User: The target is a BolA-like protein from Apatococcus: MPLVAFEPIAGHRKFLDIKNISAAAEMPTAANVEQALRTALQARDVTVIDSSSGCGTSFTVAVISDQFEGKKSLQRHRMVNDALKPYMDEIHALSIKHCWTQEQQAAATNK
The starting binder is a nanobody: EVQLVESGGGVVQPGGSLRLSCVASRIISENEPMAWYRQTPGNQRDWLATIYNRKNPNYADSVKGRFTVSRDNAKNTVYLQMNSLRPEDTALYYCRDFFYDYWGQGTLVTVSS

Structure prediction before any mutation:
């Protein structure tokens, strides 16, 4: 029987987090998706809806980030997909409501 | 469809605490994300926290450790517990439902000595 040399002694929450991170990578939550988008895109605002009723297989997202400046729509969608790459094997459907800069968000809401 | 009513705002001194409530007019689905934002005059609304059902909420760095969001689905209510308040927390506070992209009318918090 092979021994897993990576498991340290004493169950601190840090060791449990390592094991839980490995298991959680199979099924993302809306909170995980939100955090990944905020981190990778330095987003000003992110909305995430699990459109699979909490099963973690379908999400609708909207992202406000100035990293979209000067980028065309297809490039912006690619940036969103890349940010979620750790979860893409588990995500069956990703709907992108919008990818805006902060200026574009302001223009859309000033009516 | 969904109406949101924020309450609990008021005037407090620095270091004080307030608990805001956001009551929805209809049953909120347990998978329906709810969030808190705040707005100062001349600025866009700033995101503060998002709560998903049964999950650790996400917080903006500016409020992490001081604010706690929670929900009571039986009461169709989302809460924001604000501790260690500072003058820069003075703002109009809004609740938001992500499913319908609906906002409340806001509740004013003033932190001053």
């Amino acid at each position: 029987m092979p021994l897993v040399a990576f498991e340290p002694i004493a169950g601190h929450r840090k060791f449990l987090d390592i094991k839980n991170i490995s298991a959680a990578a199979e099924m993302p939550t809306a909170a995980n998706v939100e955090q990944a988008l905020r981190t990778a895109l330095q987003a000003r605002d992110v909305t995430v809806i699990d459109s699979s009723s909490g099963c973690g297989t379908s999400f609708t997202v909207a992202v406000i980030s100035d990293q979209f400046e000067g980028k065309k729509s297809l490039q912006r969608h690619r940036m969103v997909n890349d940010a979620l790459k750790p979860y893409m094997d588990e995500i069956h459907a990703l709907s992108i409501k919008h990818c805006w800069t902060q200026e574009q968000q302001a223009a859309a809401t000033n009516k | 469809e969904v109406q949101l009513v924020e309450s609990g705002g008021g005037v407090v001194q620095p270091g004080g605490s307030l608990r805001l409530s956001c009551v929805a007019s209809r049953i909120i689905s347990e998978n329906e994300p709810m969030a808190w934002y705040r707005q100062t005059p001349g600025n866009q609304r700033d995101w503060l926290a998002t709560i998903y059902n049964r999950k650790n909420p996400n917080y903006a760095d500016s409020v992490k450790g001081r604010f706690t969001v929670s929900r009571d689905n039986a009461k169709n209510t989302v809460y924001l517990q604000m501790n260690s308040l500072r003058p820069e927390d003075t703002a109009l506070y809004y609740c938001r439902d992500f499913f319908y992209d609906y906002w409340g009318q806001g509740t004013l918090v003033t932190v001053s000595s």
What is the site like?

Expert: It spans a target helix carrying Ala30, Ala31, Glu34 and Arg38, and a strand carrying Asp45, Thr47 and Ile49, so it mixes charged groups with small nonpolar patches. The nanobody's only steady starting contact is Phe99, in CDR3, against target Ile49. Numbering is sequential along each chain, with no antibody scheme. All structures and substitution effects here are computed rather than measured.

User: N31H changes binder Asn31 in CDR1, which has no steady target contact. Is the mutant at least as good as the start?

Expert: Yes, it is predicted to roughly match it. His31 rests against target Asp45 and hydrogen-bonds to it. Binder Thr50 gains a hydrogen bond to target Asn110, but binder Arg54 nears the similarly charged target Arg38, which may offset the gains. The start remains the current lead.

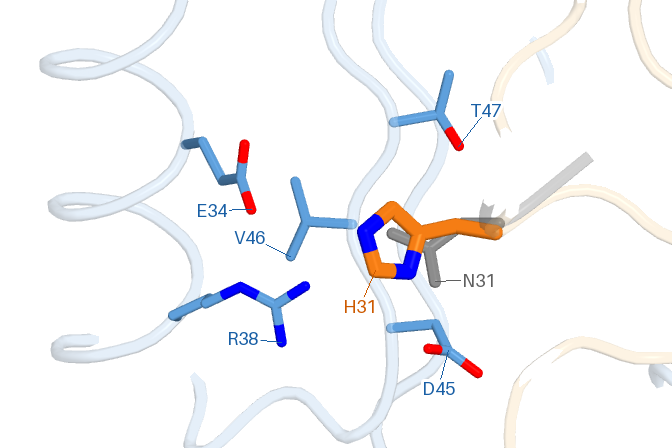
N31H near target Glu34, Arg38 and Asp45, with the old side chain gray, the new one orange and target residues blue. Each close-up shows one of several predicted models, with close polar atoms joined by dashes; the text counts only contacts that most of the models share.

User: Y52D+R96E replaces binder Tyr52 in CDR2 and Arg96 in CDR3, neither in steady contact. Does it make the binder less effective?

Expert: Yes, far less effective in the prediction, with no reliable placement on the target. Adding acids near a surface bearing Glu34 and Asp45 may cause repulsion.

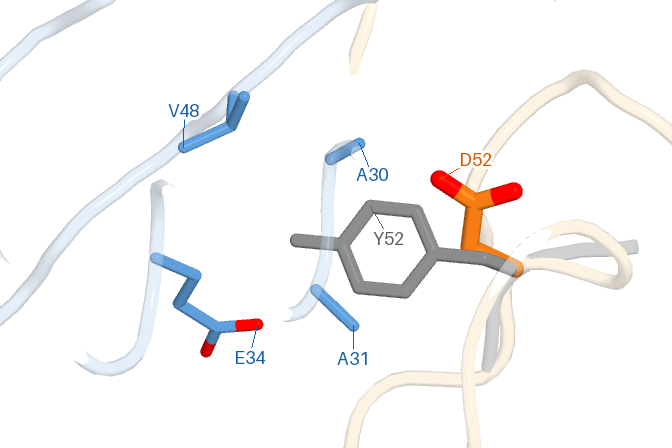
Y52D with target Ala30, Ala31, Glu34 and Val48.

User: F98T changes binder Phe98 in CDR3, which makes no lasting contact. Summarise the consequence.

Expert: Enhanced predicted binding, so this becomes the current lead. Thr98 only grazes target Thr47 and Ile49, but the nanobody shifts position. Binder Pro33 now meets target Ile49, binder Gln44 meets target Gln102, and binder Thr50 hydrogen-bonds to target Glu34. Removing the bulky ring probably lets the surrounding surface settle against the target.

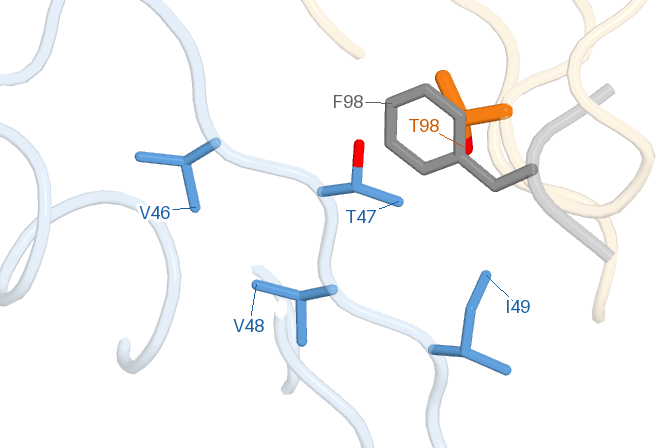
F98T beside target Val46 through Ile49.

User: In that lead, binder Tyr52 lies against target Ala30, Ala31 and Glu34, hydrogen-bonding to the last, and Phe99 still touches target Ile49. Is binding impaired by Y52M+F99M?

Expert: Yes, predicted binding is severely impaired, and no dependable arrangement emerges. Methionine is hydrophobic but offers neither a flat ring nor a hydroxyl, which could matter at either position.

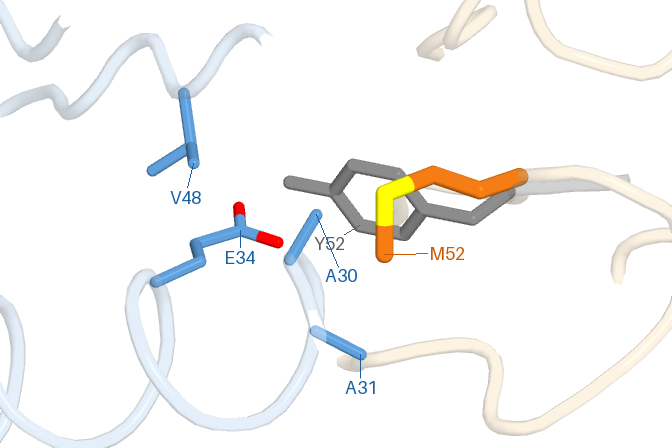
Y52M with target Ala30, Ala31, Glu34 and Val48.

User: P33Y+T98W changes binder Pro33, in CDR1 against target Ile49, and Thr98, which brushes target Thr47 and Ile49. Stronger or weaker?

Expert: Much weaker, as modelled, with the nanobody's position left uncertain. Two large rings probably crowd the target strand, perhaps undoing the benefit of shrinking residue 98.

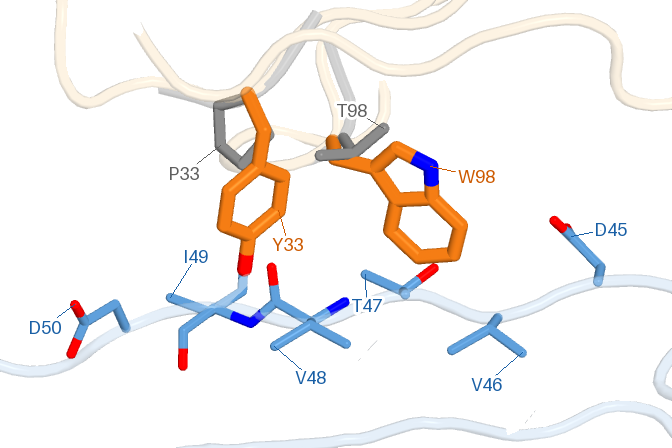
P33Y+T98W along target Asp45 through Asp50.

User: Binder Pro33 touches target Ile49, and binder Arg96 forms a salt bridge with target Asp45 in the current lead. Does P33N+R96I raise, lower or preserve binding?

Expert: It sharply lowers predicted binding, leaving no trustworthy complex. Isoleucine cannot pair with an acid, and asparagine puts a polar group where proline offers a nonpolar ring. Either could be responsible.

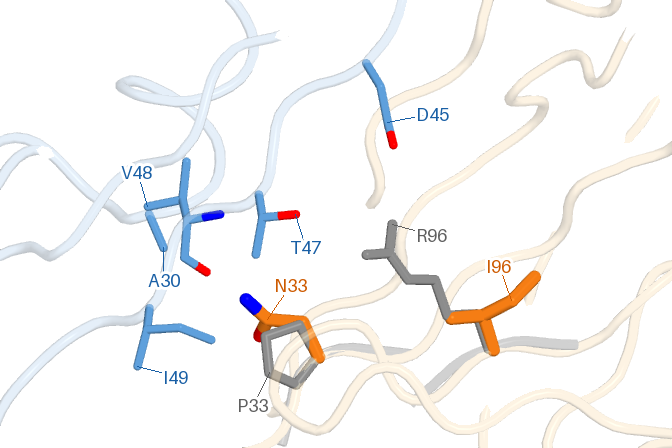
P33N+R96I with target Asp45, Thr47 and Ile49.

User: K55L+N58F alters CDR2. Binder Lys55 has no steady contact, while Asn58 sits against target Ala31 and Glu34, hydrogen-bonding to Glu34 and the Ala31 backbone. Does the mutant at least equal the current lead?

Expert: No, it is predicted to fall far short and finds no clear seat. Phenylalanine cannot make asparagine's hydrogen bonds, a plausible cause, though K55L may contribute.

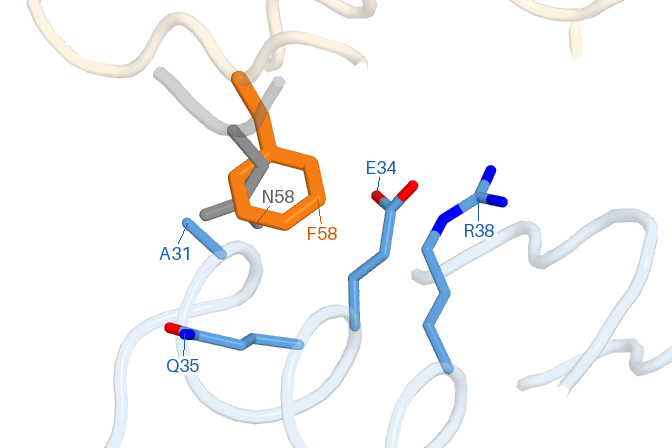
N58F with target Ala31, Glu34, Gln35 and Arg38.

User: Y52N alone replaces the binder tyrosine covering target Ala30, Ala31 and Glu34. Is the binder less effective?

Expert: Yes, it is computed to be far less effective, with no settled binding mode. This isolates Tyr52 as important. Asparagine can hydrogen-bond, but is probably too short to reach Glu34 while covering the alanines.

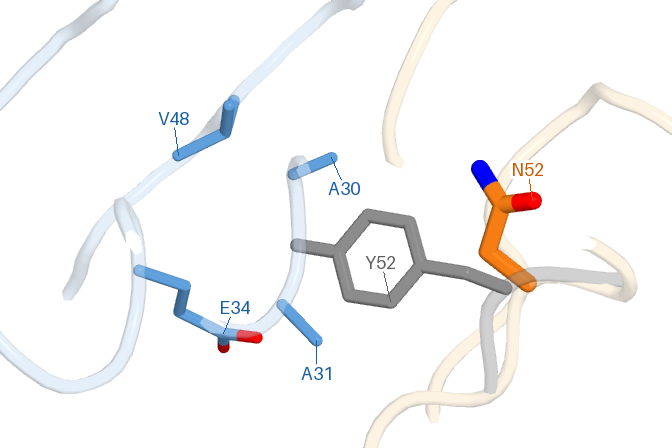
Y52N with target Ala30, Ala31, Glu34 and Val48.

User: Y52E+T98Y changes that same tyrosine on the target helix, plus binder Thr98, lightly touching the strand. How would you sum up its effect?

Expert: Greatly reduced predicted binding, without a credible placement. Binder Glu52 may repel target Glu34, while Tyr98 restores bulk where a smaller residue seems preferable.

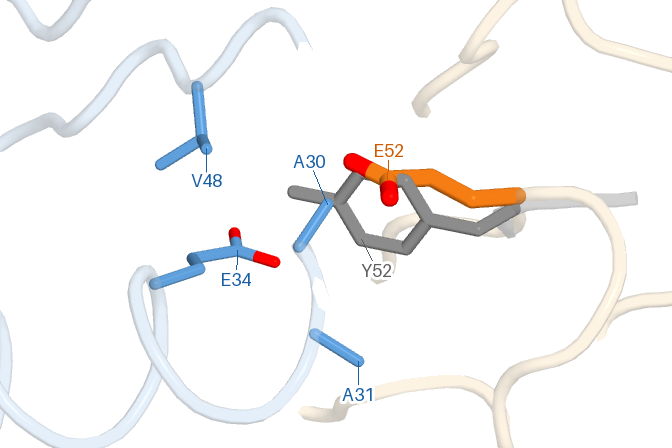
Y52E with target Ala30, Ala31, Glu34 and Val48.

User: K55N+F99Y replaces binder Lys55, which lacks a steady partner, and Phe99, which rests on target Ile49. Is binding impaired?

Expert: Not at all; predicted binding is greatly enhanced, and this becomes the current lead, retaining F98T. Asn55 has no steady partner either, and Tyr99 still rests on Ile49, so the contacts do not explain the gain. Tyrosine keeps the ring while adding a hydroxyl, and K55N removes a positive charge. Either or both might help.

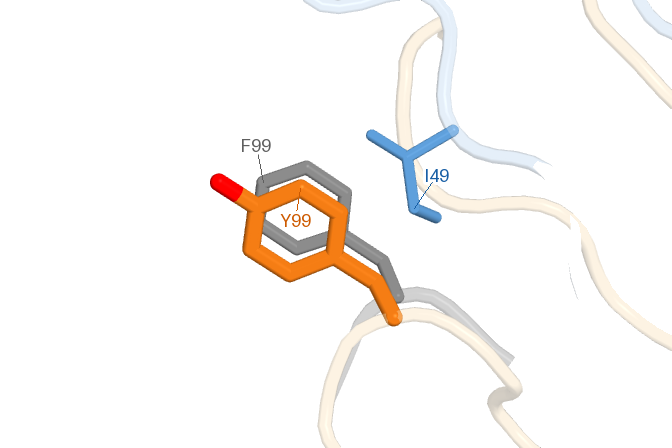
F99Y beside target Ile49.

User: R54T changes binder Arg54 in CDR2, which has no stable target contact. Which word fits, stronger or weaker?

Expert: Weaker, by prediction. Thr54 makes no stable contact either. Binder Tyr52 gains contact with target Val48, but binder Thr50 loses its hydrogen bond to target Glu34. That suggests an indirect effect on how CDR2 sits.

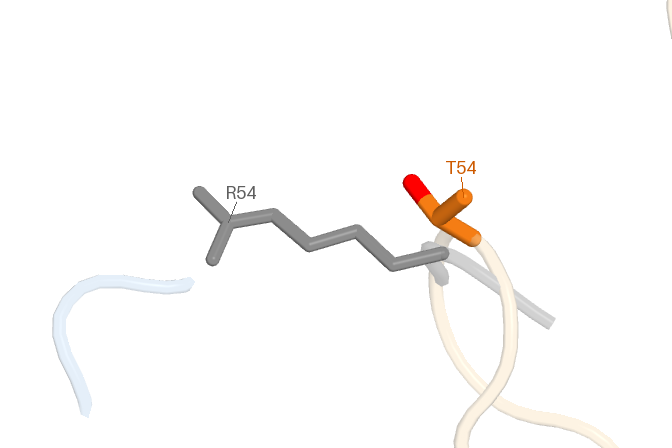
R54T, with no target residue close enough to be drawn.

User: Y52A+Y99V replaces the binder rings lying on the target helix and on target Ile49. Is binding raised, lowered or preserved?

Expert: Lowered greatly in the prediction, with no convincing fit. Both replacements are nonpolar but probably too small to cover those patches, and alanine cannot hydrogen-bond to target Glu34 as tyrosine does.

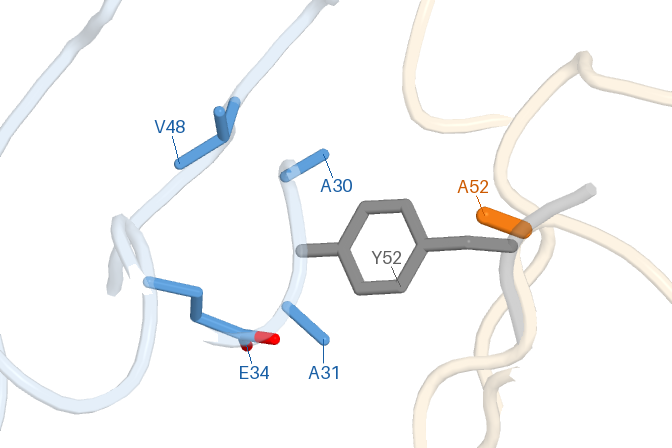
Y52A with target Ala30, Ala31, Glu34 and Val48.

User: N56D+Y99H changes binder Asn56 in CDR2, which skims target Thr29 and Ala31, and Tyr99 on target Ile49. I need something as good as the current lead. Does it clear that bar?

Expert: No, it is predicted to fall short. Asp56 lies against target Thr29 and Ala31, hydrogen-bonding to Thr29 and the backbone of Ala30 and Ala31, and His99 keeps the Ile49 contact. Binder Asn31 gains a hydrogen bond to the target Ser53 backbone, while binder Trp47 and Tyr52 pick up target Glu34 and Val48, respectively.

However, binder Asn58 loses its bond to the target Ala31 backbone. That loss, the cost of burying aspartate, or histidine's greater polarity against isoleucine might outweigh the new contacts.

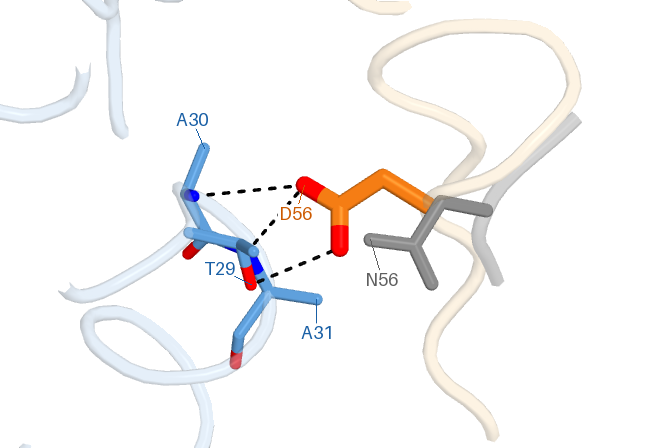
N56D with target Thr29, Ala30 and Ala31.

User: R96D+Y99N replaces the binder's partners for target Asp45 and Ile49. Does that render it less effective?

Expert: Yes, it is expected to be far less effective, and its position is unresolved. Asp96 would put a like charge opposite Asp45, and small, polar Asn99 probably covers Ile49 poorly.

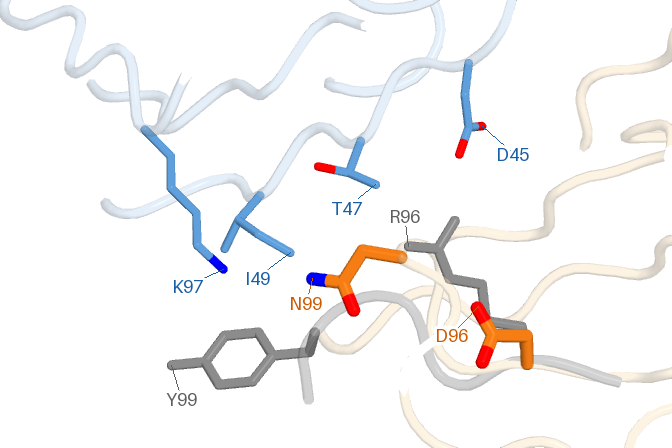
R96D+Y99N with target Asp45, Thr47 and Ile49.

User: P33L+T50R changes binder Pro33, against target Ile49, and Thr50 in CDR2, hydrogen-bonded to target Glu34. What is the consequence in brief?

Expert: Much reduced binding is predicted, with no well-defined complex. Both side chains grow, so crowding is plausible, but this pair cannot separate their effects.

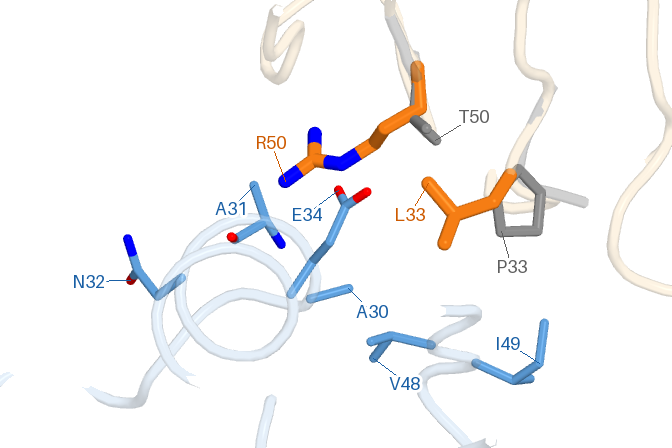
P33L+T50R with target Glu34, Val48 and Ile49.

User: T50R alone replaces that threonine bonded to target Glu34. Does it impair binding?

Expert: Yes, predicted binding is heavily impaired. Yet Arg50 forms salt bridges with target Glu34 and Asp45 and hydrogen-bonds to the target Val46 backbone, while binder Gln44 gains contact with target Ala106. These contacts do not explain the loss. Perhaps burying a long, charged side chain costs more than its salt bridges return.

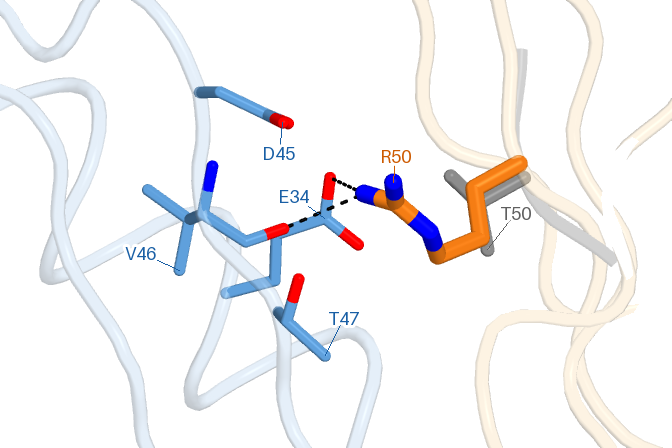
T50R with target Glu34, Asp45 and Val46.

User: R96N+T98Y changes binder Arg96, paired with target Asp45, and Thr98, just touching target Thr47 and Ile49. Is binding stronger or weaker?

Expert: Far weaker, as computed, with no reliable orientation. Neutral asparagine cannot keep the salt bridge, and tyrosine may crowd the strand; their separate shares are unknown.

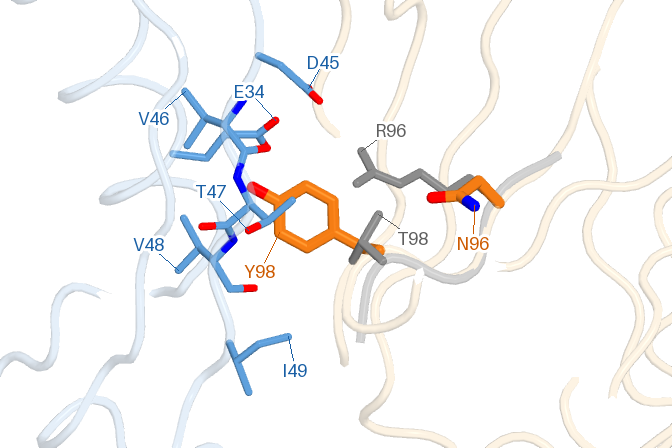
R96N+T98Y with target Asp45, Thr47 and Ile49.

User: Which design is best overall, and what does this target want?

Expert: The best is K55N+F98T+F99Y, predicted to bind far better than the start: EVQLVESGGGVVQPGGSLRLSCVASRIISENEPMAWYRQTPGNQRDWLATIYNRNNPNYADSVKGRFTVSRDNAKNTVYLQMNSLRPEDTALYYCRDTYYDYWGQGTLVTVSS

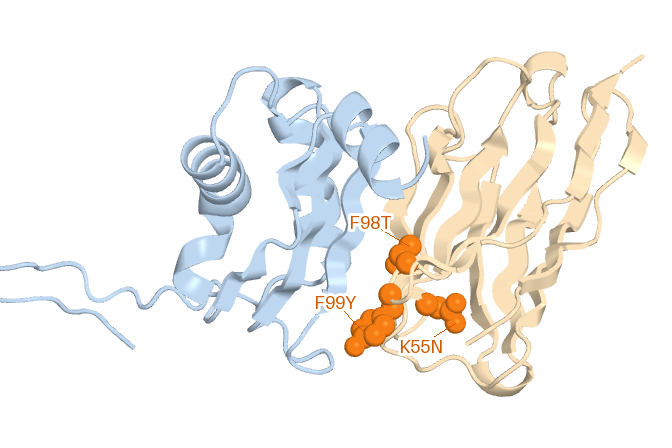
The whole final complex, with the target pale blue, the binder pale orange and the K55N, F98T and F99Y side chains as orange spheres.

On the target helix, the predictions favor binder Tyr52, whose ring covers Ala30 and Ala31, and compact polar residues, Thr50 and Asn58, which join it in hydrogen-bonding to target Glu34. On the strand, they favor Pro33 and an aromatic residue at 99 against target Ile49, positive Arg96 opposite target Asp45, and a small residue such as threonine at 98. Tyr99 and Asn55 are favored as a pair, and the support for Pro33, Asn58 and Arg96 comes only from their contacts and from double substitutions.

Around this core, binder framework residues Tyr37, Gln44 and Trp47 meet target Asp45, Gln102 and Arg38, respectively, and binder Asn31 touches target Ser53.

The predictions disfavor losing the ring at binder position 52, placing acids at 52 or 96, putting large rings at 98 or arginine at 50, and trading Arg54 for threonine. Extra hydrogen bonds and salt bridges do not by themselves improve predicted binding here; side chains sized to fit appear to matter more.